# Reading a nanobody interface with a DUF167 protein

The target, a DUF167 domain-containing protein from a Candidatus Saccharibacteria bacterium: MNVTKVTLTVKPNSKTDLVQKVGDELVVRVKARAVDGKANETVIKLVADYLGLPKTHLQIKRGATGKHKVIEIDT

The starting nanobody (VHH): DVQLVESGGGLVQPGGSLRLSCAASESIAGIQVLAWYRQGPGEQRELVAVINKGGFGLYADSVKGRFTISRDNAKNMVYLLMSNLRPEDTAVYYCNRLNATPWGQGTQVTVSS

Predicted structure:
């Protein structure tokens, strides 16, 4: 029941869906044009796949409607 | 089946550092998530850190900022660099794939003055 947090920056309207490590943070590129709630499901899936963790263990804690998000991870 | 053998434990003073090693019997390059766990006296085994294929590490709050997990796919090694050690870090440390069995023998870390 350990919980940790990861800061990420979402870059919408990209040519591809991609997650990159930048220091201790992640940059998440999405094809979607918005960083609203609809895009959040895609962001969660991409980050979960990148980390190798189940997406049901990831939750957006802050920044649900902005490009700067904090994801809480139950490991 | 990949087998993982822990080493590098020992007795250290509070505030000290130690690097644990985990040697794999086979290539780890294809293993998505590798992990360090620990089990203190009378406690349940707990996850300490994980690292994905790309080298991105996640840490339990109790060790964040003090421990660093790394992996060397070329050498089939996983490491845990422990800094600023505290008596509560005393435990048997285990390396494994995330959520996998069986467990190795582990390596004992004892932090005592």

The site combined the end of a target helix, Asp49 to Leu51, the following loop at Gly52, and strand residues including Thr4, Val6, Lys21, Leu26 and Ile73. The nanobody met it through CDR1, CDR2 and nearby framework. Numbering runs sequentially along each chain, without an antibody scheme.

All structures were modeled, and the binding effects estimated from them have not been tested experimentally. Each design made one edit to the working design, the best found up to that point, and was compared with it.

## The CDR2 backbone and CDR1

With G55E in CDR2, the nanobody was predicted to bind more tightly. Both glycine and glutamate hydrogen-bonded through their backbone to the target's Lys21, so the contacts did not explain the gain. Replacing flexible glycine may have steadied the loop. Glu55 entered the working design.

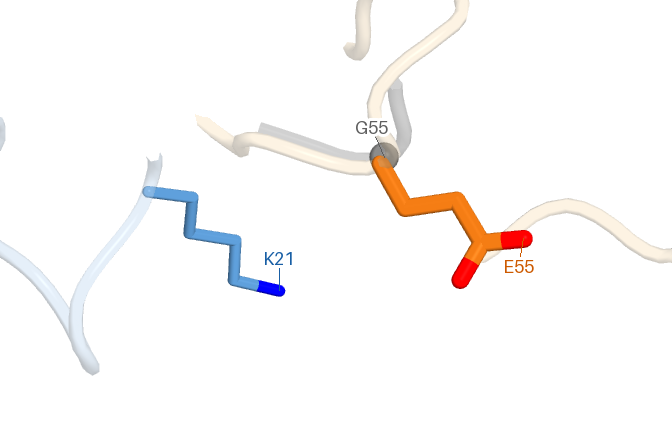
G55E beside the target's Lys21, with the old side chain in gray, the new one in orange and target residues in blue. Here and below, any dashes link polar atoms that lie close in one sampled model; the description keeps to bonds found in a majority of the models.

V33N, in CDR1, was also predicted to tighten binding. Valine had only rested against the target's Gly52, whereas asparagine hydrogen-bonded to the backbone of Leu51 and Gly52. A small amide probably suited the backbone exposed at this helix end. Although the binder's Asn52 lost contact with the target's Leu51, the edit was kept.

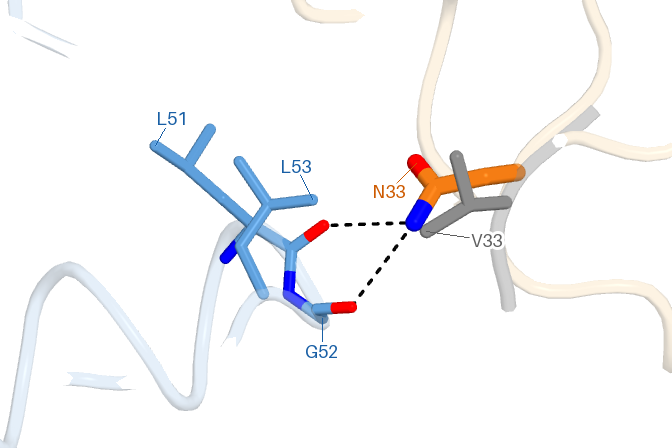
V33N with the target's Leu51, Gly52 and Leu53.

Y59I, in CDR2, left predicted binding about the same. The position's hydrogen bond to the target's Thr4 came from the backbone, which isoleucine supplied just as tyrosine had. The working design retained Tyr59.

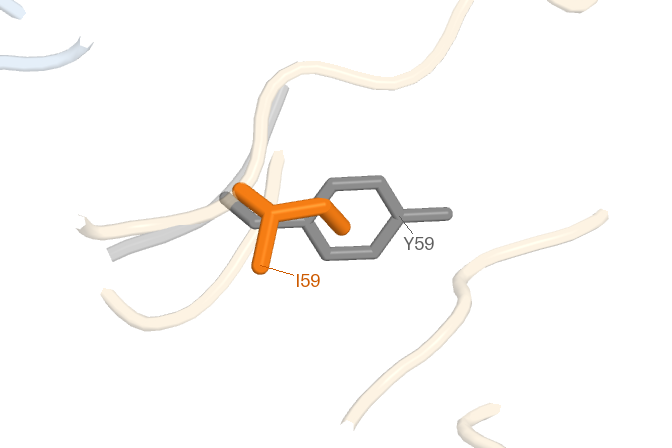
Y59I, with no target residue near enough to be drawn.

## The end of the target helix

The CDR2 edit N52K was predicted to bind far more weakly. The binder's Asn52 had lain against the target's Tyr50 and hydrogen-bonded to its backbone. With long, charged lysine there, the complex could not be modeled reliably.

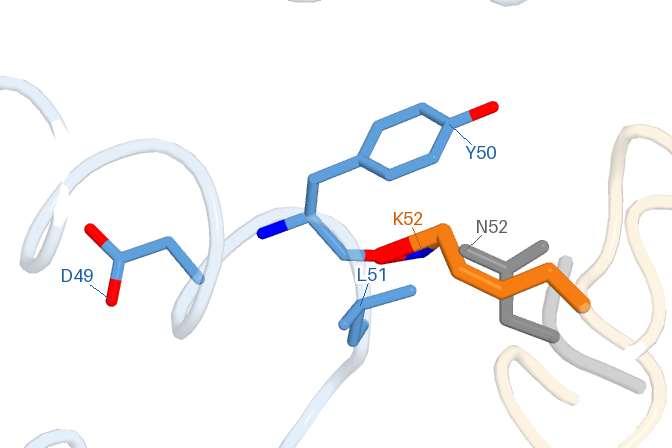
N52K with the target's Asp49, Tyr50 and Leu51.

For N52Y, much weaker binding was predicted. Tyrosine gave up the bond to the target's Tyr50 and lay against Leu51, Leu53 and Ile73. The nanobody shifted, and although its Gln32 and Lys53 found new hydrogen bonds, Asn33 lost its own. The ring seemed to fit only by displacing the binder.

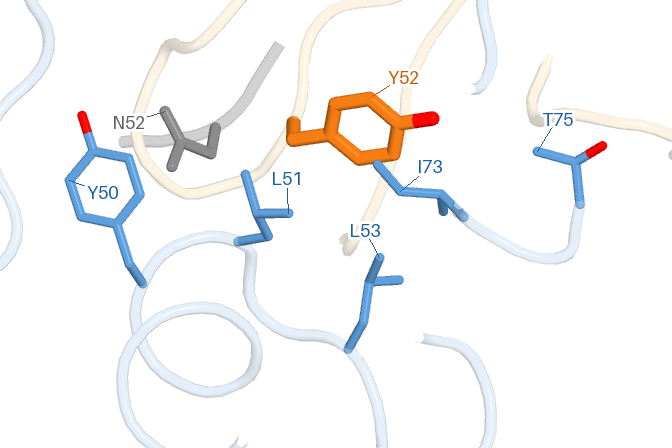
N52Y with the target's Tyr50, Leu51, Leu53, Ile73 and Thr75.

N52F likewise weakened predicted binding greatly. Phenylalanine touched the target's Leu51 but had no side-chain group to replace asparagine's hydrogen bond. Farther away, the binder's Leu58 lost contact with the target's Ile73, and Tyr59 lost its bond to Thr4.

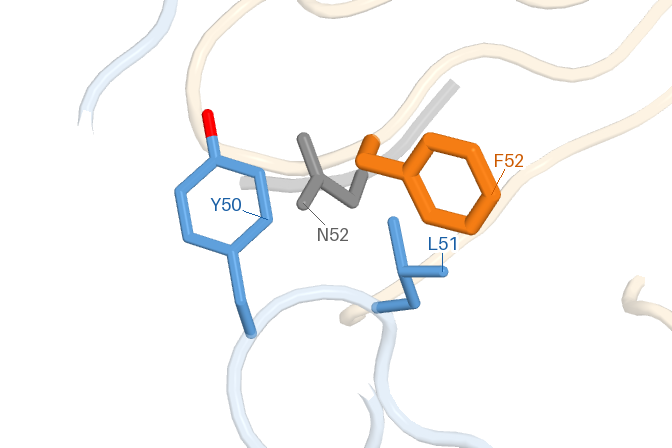
N52F with the target's Tyr50 and Leu51.

Back in CDR1, N33I was predicted to bind more weakly. Isoleucine leaned on the target's Gly52 and Leu53, but asparagine's hydrogen bonds were gone. As with the original valine, nonpolar contact appeared to be worth less here than bonding to the backbone.

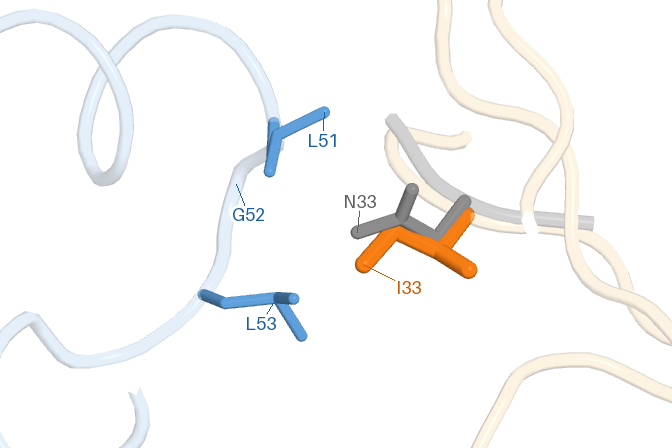
N33I with the target's Leu51, Gly52 and Leu53.

## Between helix and strands, and at CDR3

F56M, in CDR2, gave a design predicted to bind more weakly. Phenylalanine had nestled among the target's Val6, Lys21, Asp24, Glu25, Leu26, Tyr50 and Leu51. Methionine kept most of these neighbors but lost Glu25 and Tyr50, suggesting that a flexible chain filled the space less well than a broad ring.

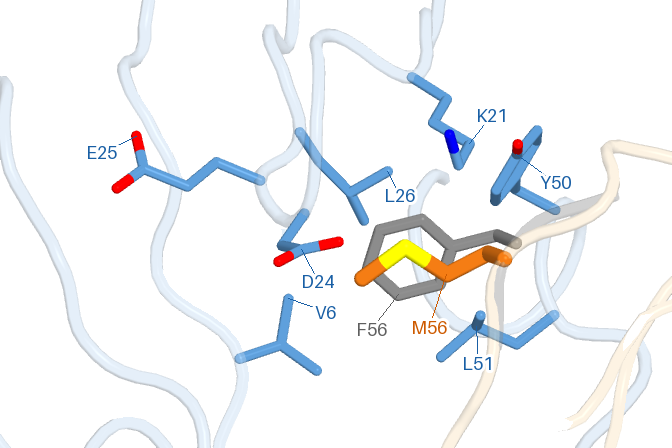
F56M among the target's Val6, Lys21, Asp24, Glu25, Leu26, Tyr50 and Leu51.

Weaker binding was also predicted for L98V in CDR3. Leucine had only grazed the target's Leu53, and the shorter valine made no lasting contact. Reach may have mattered, though so faint a contact was an incomplete explanation.

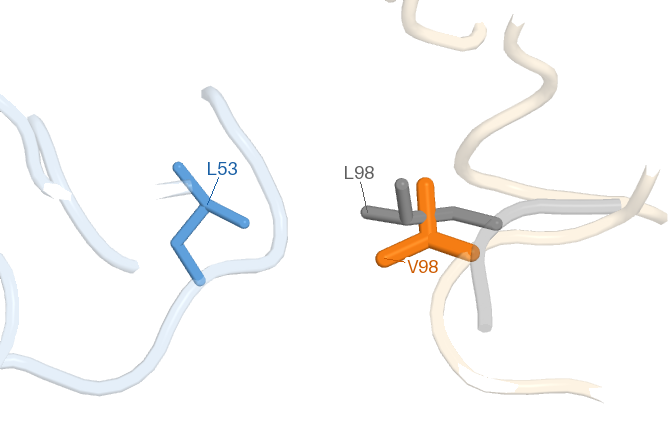
L98V near the target's Leu53.

## Space around the target's Tyr50 and Leu51

N52R was predicted to bind far more weakly. As with lysine, no dependable placement of the nanobody emerged. Arginine can donate hydrogen bonds, but was probably too long to do so where asparagine had met the backbone of the target's Tyr50.

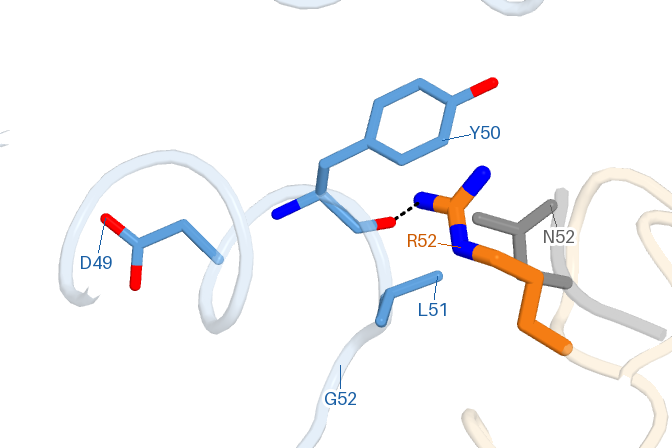
N52R with the target's Asp49, Tyr50, Leu51 and Gly52.

N52L brought a large drop in predicted binding too. Leucine contacted the target's Leu51 and Leu53 without bonding to Tyr50. The binder's Lys53 gained contacts, but its Gln32 and Asn33 each lost a hydrogen bond. Since leucine is only modestly larger than asparagine, polarity probably mattered along with size.

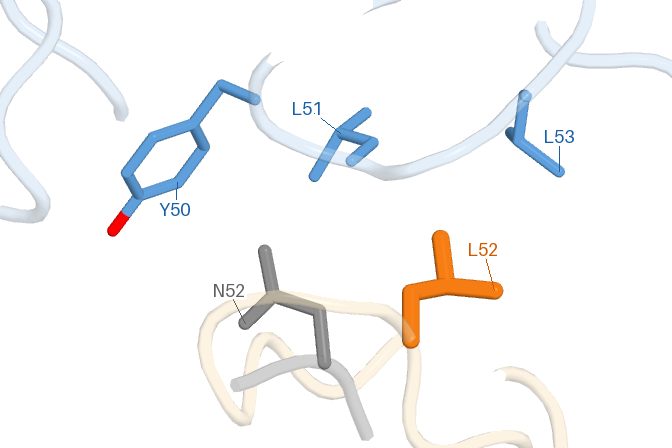
N52L with the target's Tyr50, Leu51 and Leu53.

With N33Y, the design was expected to bind much more weakly. Asparagine's bonds to the target's Leu51 and Gly52 gave way to an uncertain binding arrangement. The position had accommodated valine and isoleucine, so the ring's bulk was a likely cause.

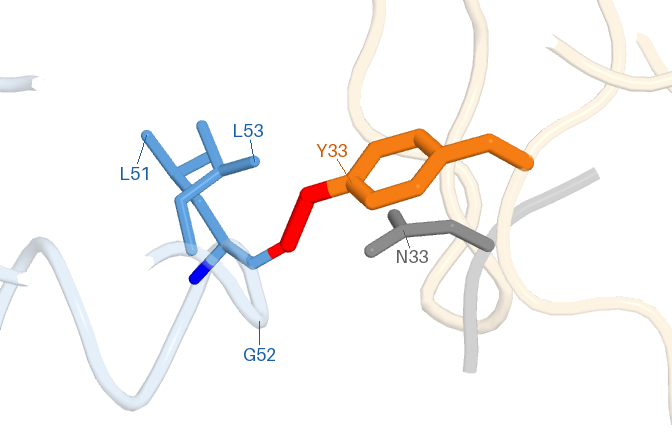
N33Y with the target's Leu51, Gly52 and Leu53.

F56D was predicted to bind far more weakly, and its complex could not be modeled with confidence. Aspartate removed the ring that had met the target's Val6, Leu26 and Leu51. It presumably also put a negative charge in largely nonpolar surroundings, near the acidic Asp24 and Glu25.

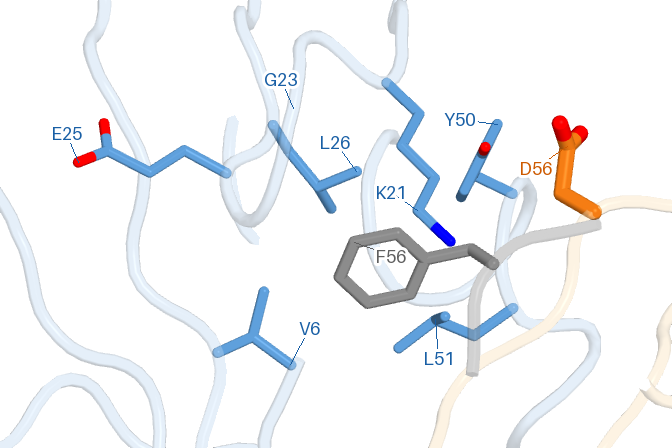
F56D among the target's Val6, Lys21, Gly23, Glu25, Leu26, Tyr50 and Leu51.

## The target's C-terminal end

The CDR3 edit N99R was predicted to bind more tightly. Asparagine had made no persistent contact, while arginine formed a salt bridge with the target's Asp74 and hydrogen-bonded to its backbone. The binder's Leu98 also settled against the target's Thr75, and Leu47 against Asn2. These gains apparently outweighed the lost bonds from Gln32 to the target's Tyr50 and from Tyr59 to Thr4. Arg99 joined the working design.

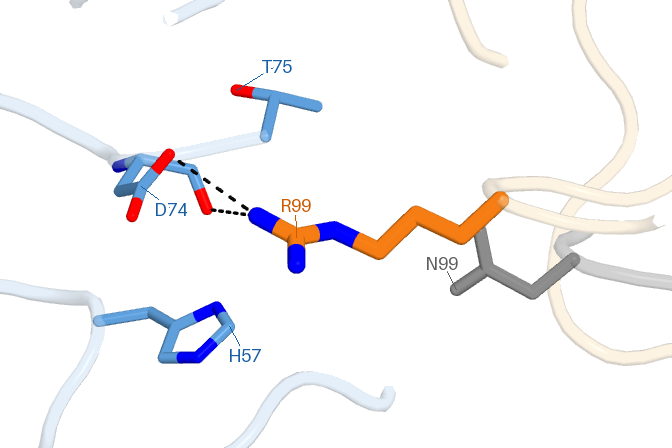
N99R with the target's His57, Asp74 and Thr75.

V50Q, in CDR2, weakened predicted binding. Valine had sat against the target's Thr75, but the longer, polar glutamine only brushed Thr75 and Leu53. The binder's Leu47 lost its hold on the target's Asn2, and Leu98 came away from Thr75. The Gln32 and Tyr59 bonds returned, evidently without compensating.

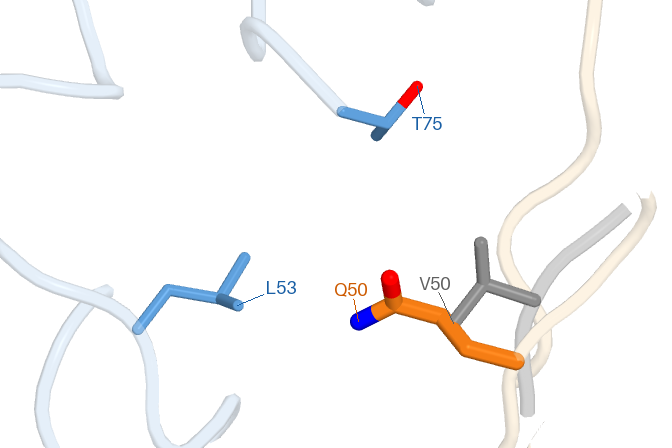
V50Q with the target's Leu53 and Thr75.

Much weaker binding was predicted for L98D. Aspartate lost leucine's contact with the target's Thr75, the binder's Arg99 lost its bonds to Asp74, and Glu55 lost its bond to Lys21. Again the Gln32 and Tyr59 bonds returned. Together with valine, this suggested that position 98 needed both reach and nonpolar character.

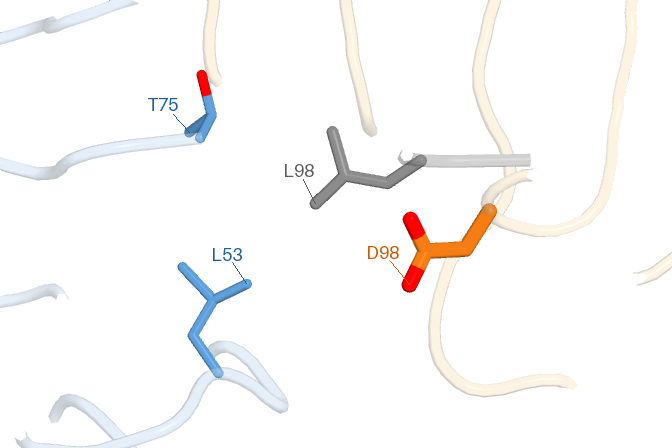
L98D with the target's Leu53 and Thr75.

## Along CDR2

G54S was predicted to bind about as tightly as the working design. Glycine had skimmed the target's Lys21 and Tyr50, and serine made fuller contact with Tyr50. There seemed to be room for a small side chain but little benefit, and Gly54 stayed.

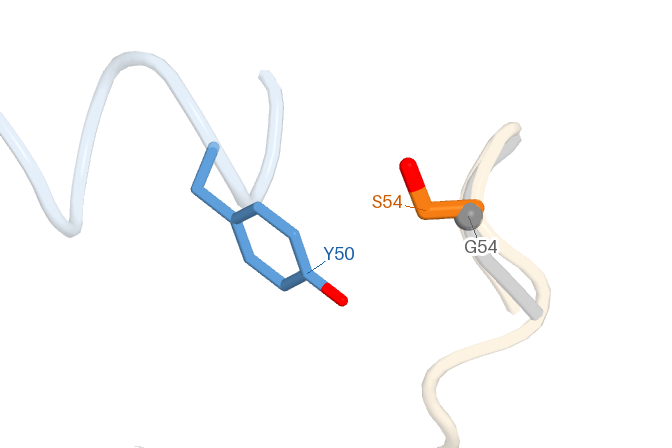
G54S beside the target's Tyr50.

The design carrying L58I was predicted to bind more weakly. Leucine had touched the target's Thr4, Leu51 and Ile73. Isoleucine, which branches nearer the backbone, missed Ile73, and the binder's Leu98 lost Thr75. Despite regained Gln32 and Tyr59 bonds, the altered shape apparently fitted less well.

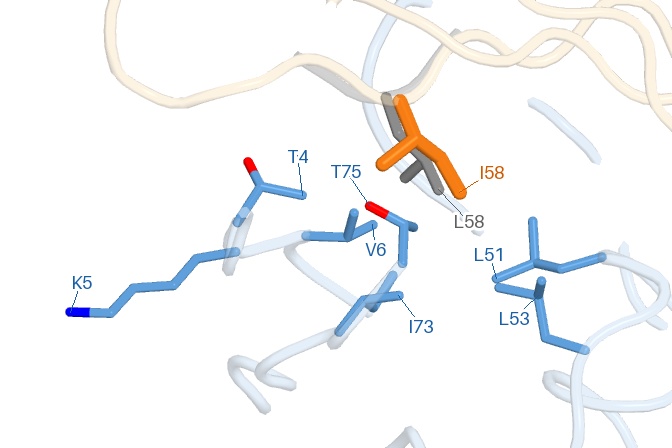
L58I among the target's Thr4, Lys5, Val6, Leu51, Leu53, Ile73 and Thr75.

E55A made little difference to predicted binding. Alanine preserved the backbone bond to the target's Lys21, and the binder's Gln32 gained a bond to the backbone of the target's Leu51. The earlier gain from glutamate therefore probably owed more to replacing glycine than to adding charge. The working design kept Glu55.

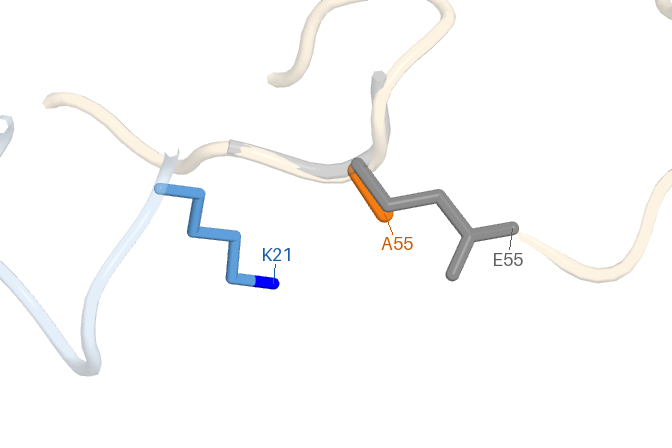
E55A beside the target's Lys21.

## What the target asked of a binder

The best design overall carried V33N+G55E+N99R and was predicted to bind far more tightly than the starting nanobody, with a confidently modeled interface.

Its sequence: DVQLVESGGGLVQPGGSLRLSCAASESIAGIQNLAWYRQGPGEQRELVAVINKGEFGLYADSVKGRFTISRDNAKNMVYLLMSNLRPEDTAVYYCNRLRATPWGQGTQVTVSS

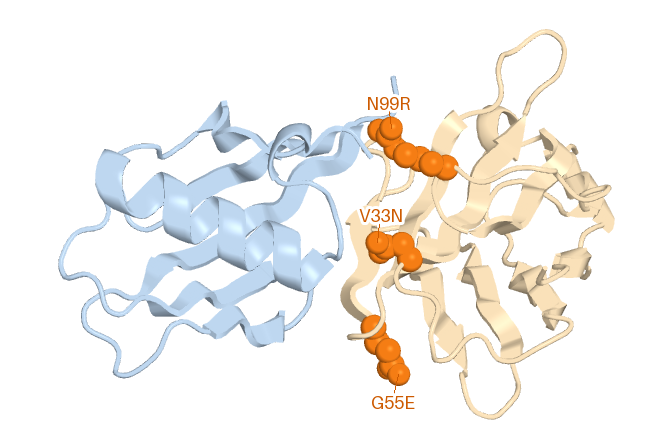
The whole final complex, with the target in pale blue, the binder in pale orange and the side chains that differ from the start as orange spheres.

At the target's helix end, the predictions favored small amides: the binder's Asn33 and Asn52, bonding to the backbone from Tyr50 to Gly52. Nonpolar or bulky residues fared worse at both positions, as did long, basic ones at 52.

Nonpolar contacts called for particular shapes. The models favored the binder's aromatic Phe56 between helix and strands, Leu58 reaching the target's Ile73, and Val50 and Leu98 against Thr75. Even conservative swaps at 56, 58 and 98 weakened predicted binding. Aspartate at 56 or 98 was especially costly, and glutamine was unfavorable at 50.

Charge was favored where the binder's long, basic Arg99 could reach the target's Asp74. The final model also paired the binder's Asp61 with the target's Lys5, though no edit probed that salt bridge. Binder positions 55 and 59 bonded through their backbones and looked more permissive, with glutamate or alanine preferred over glycine at 55.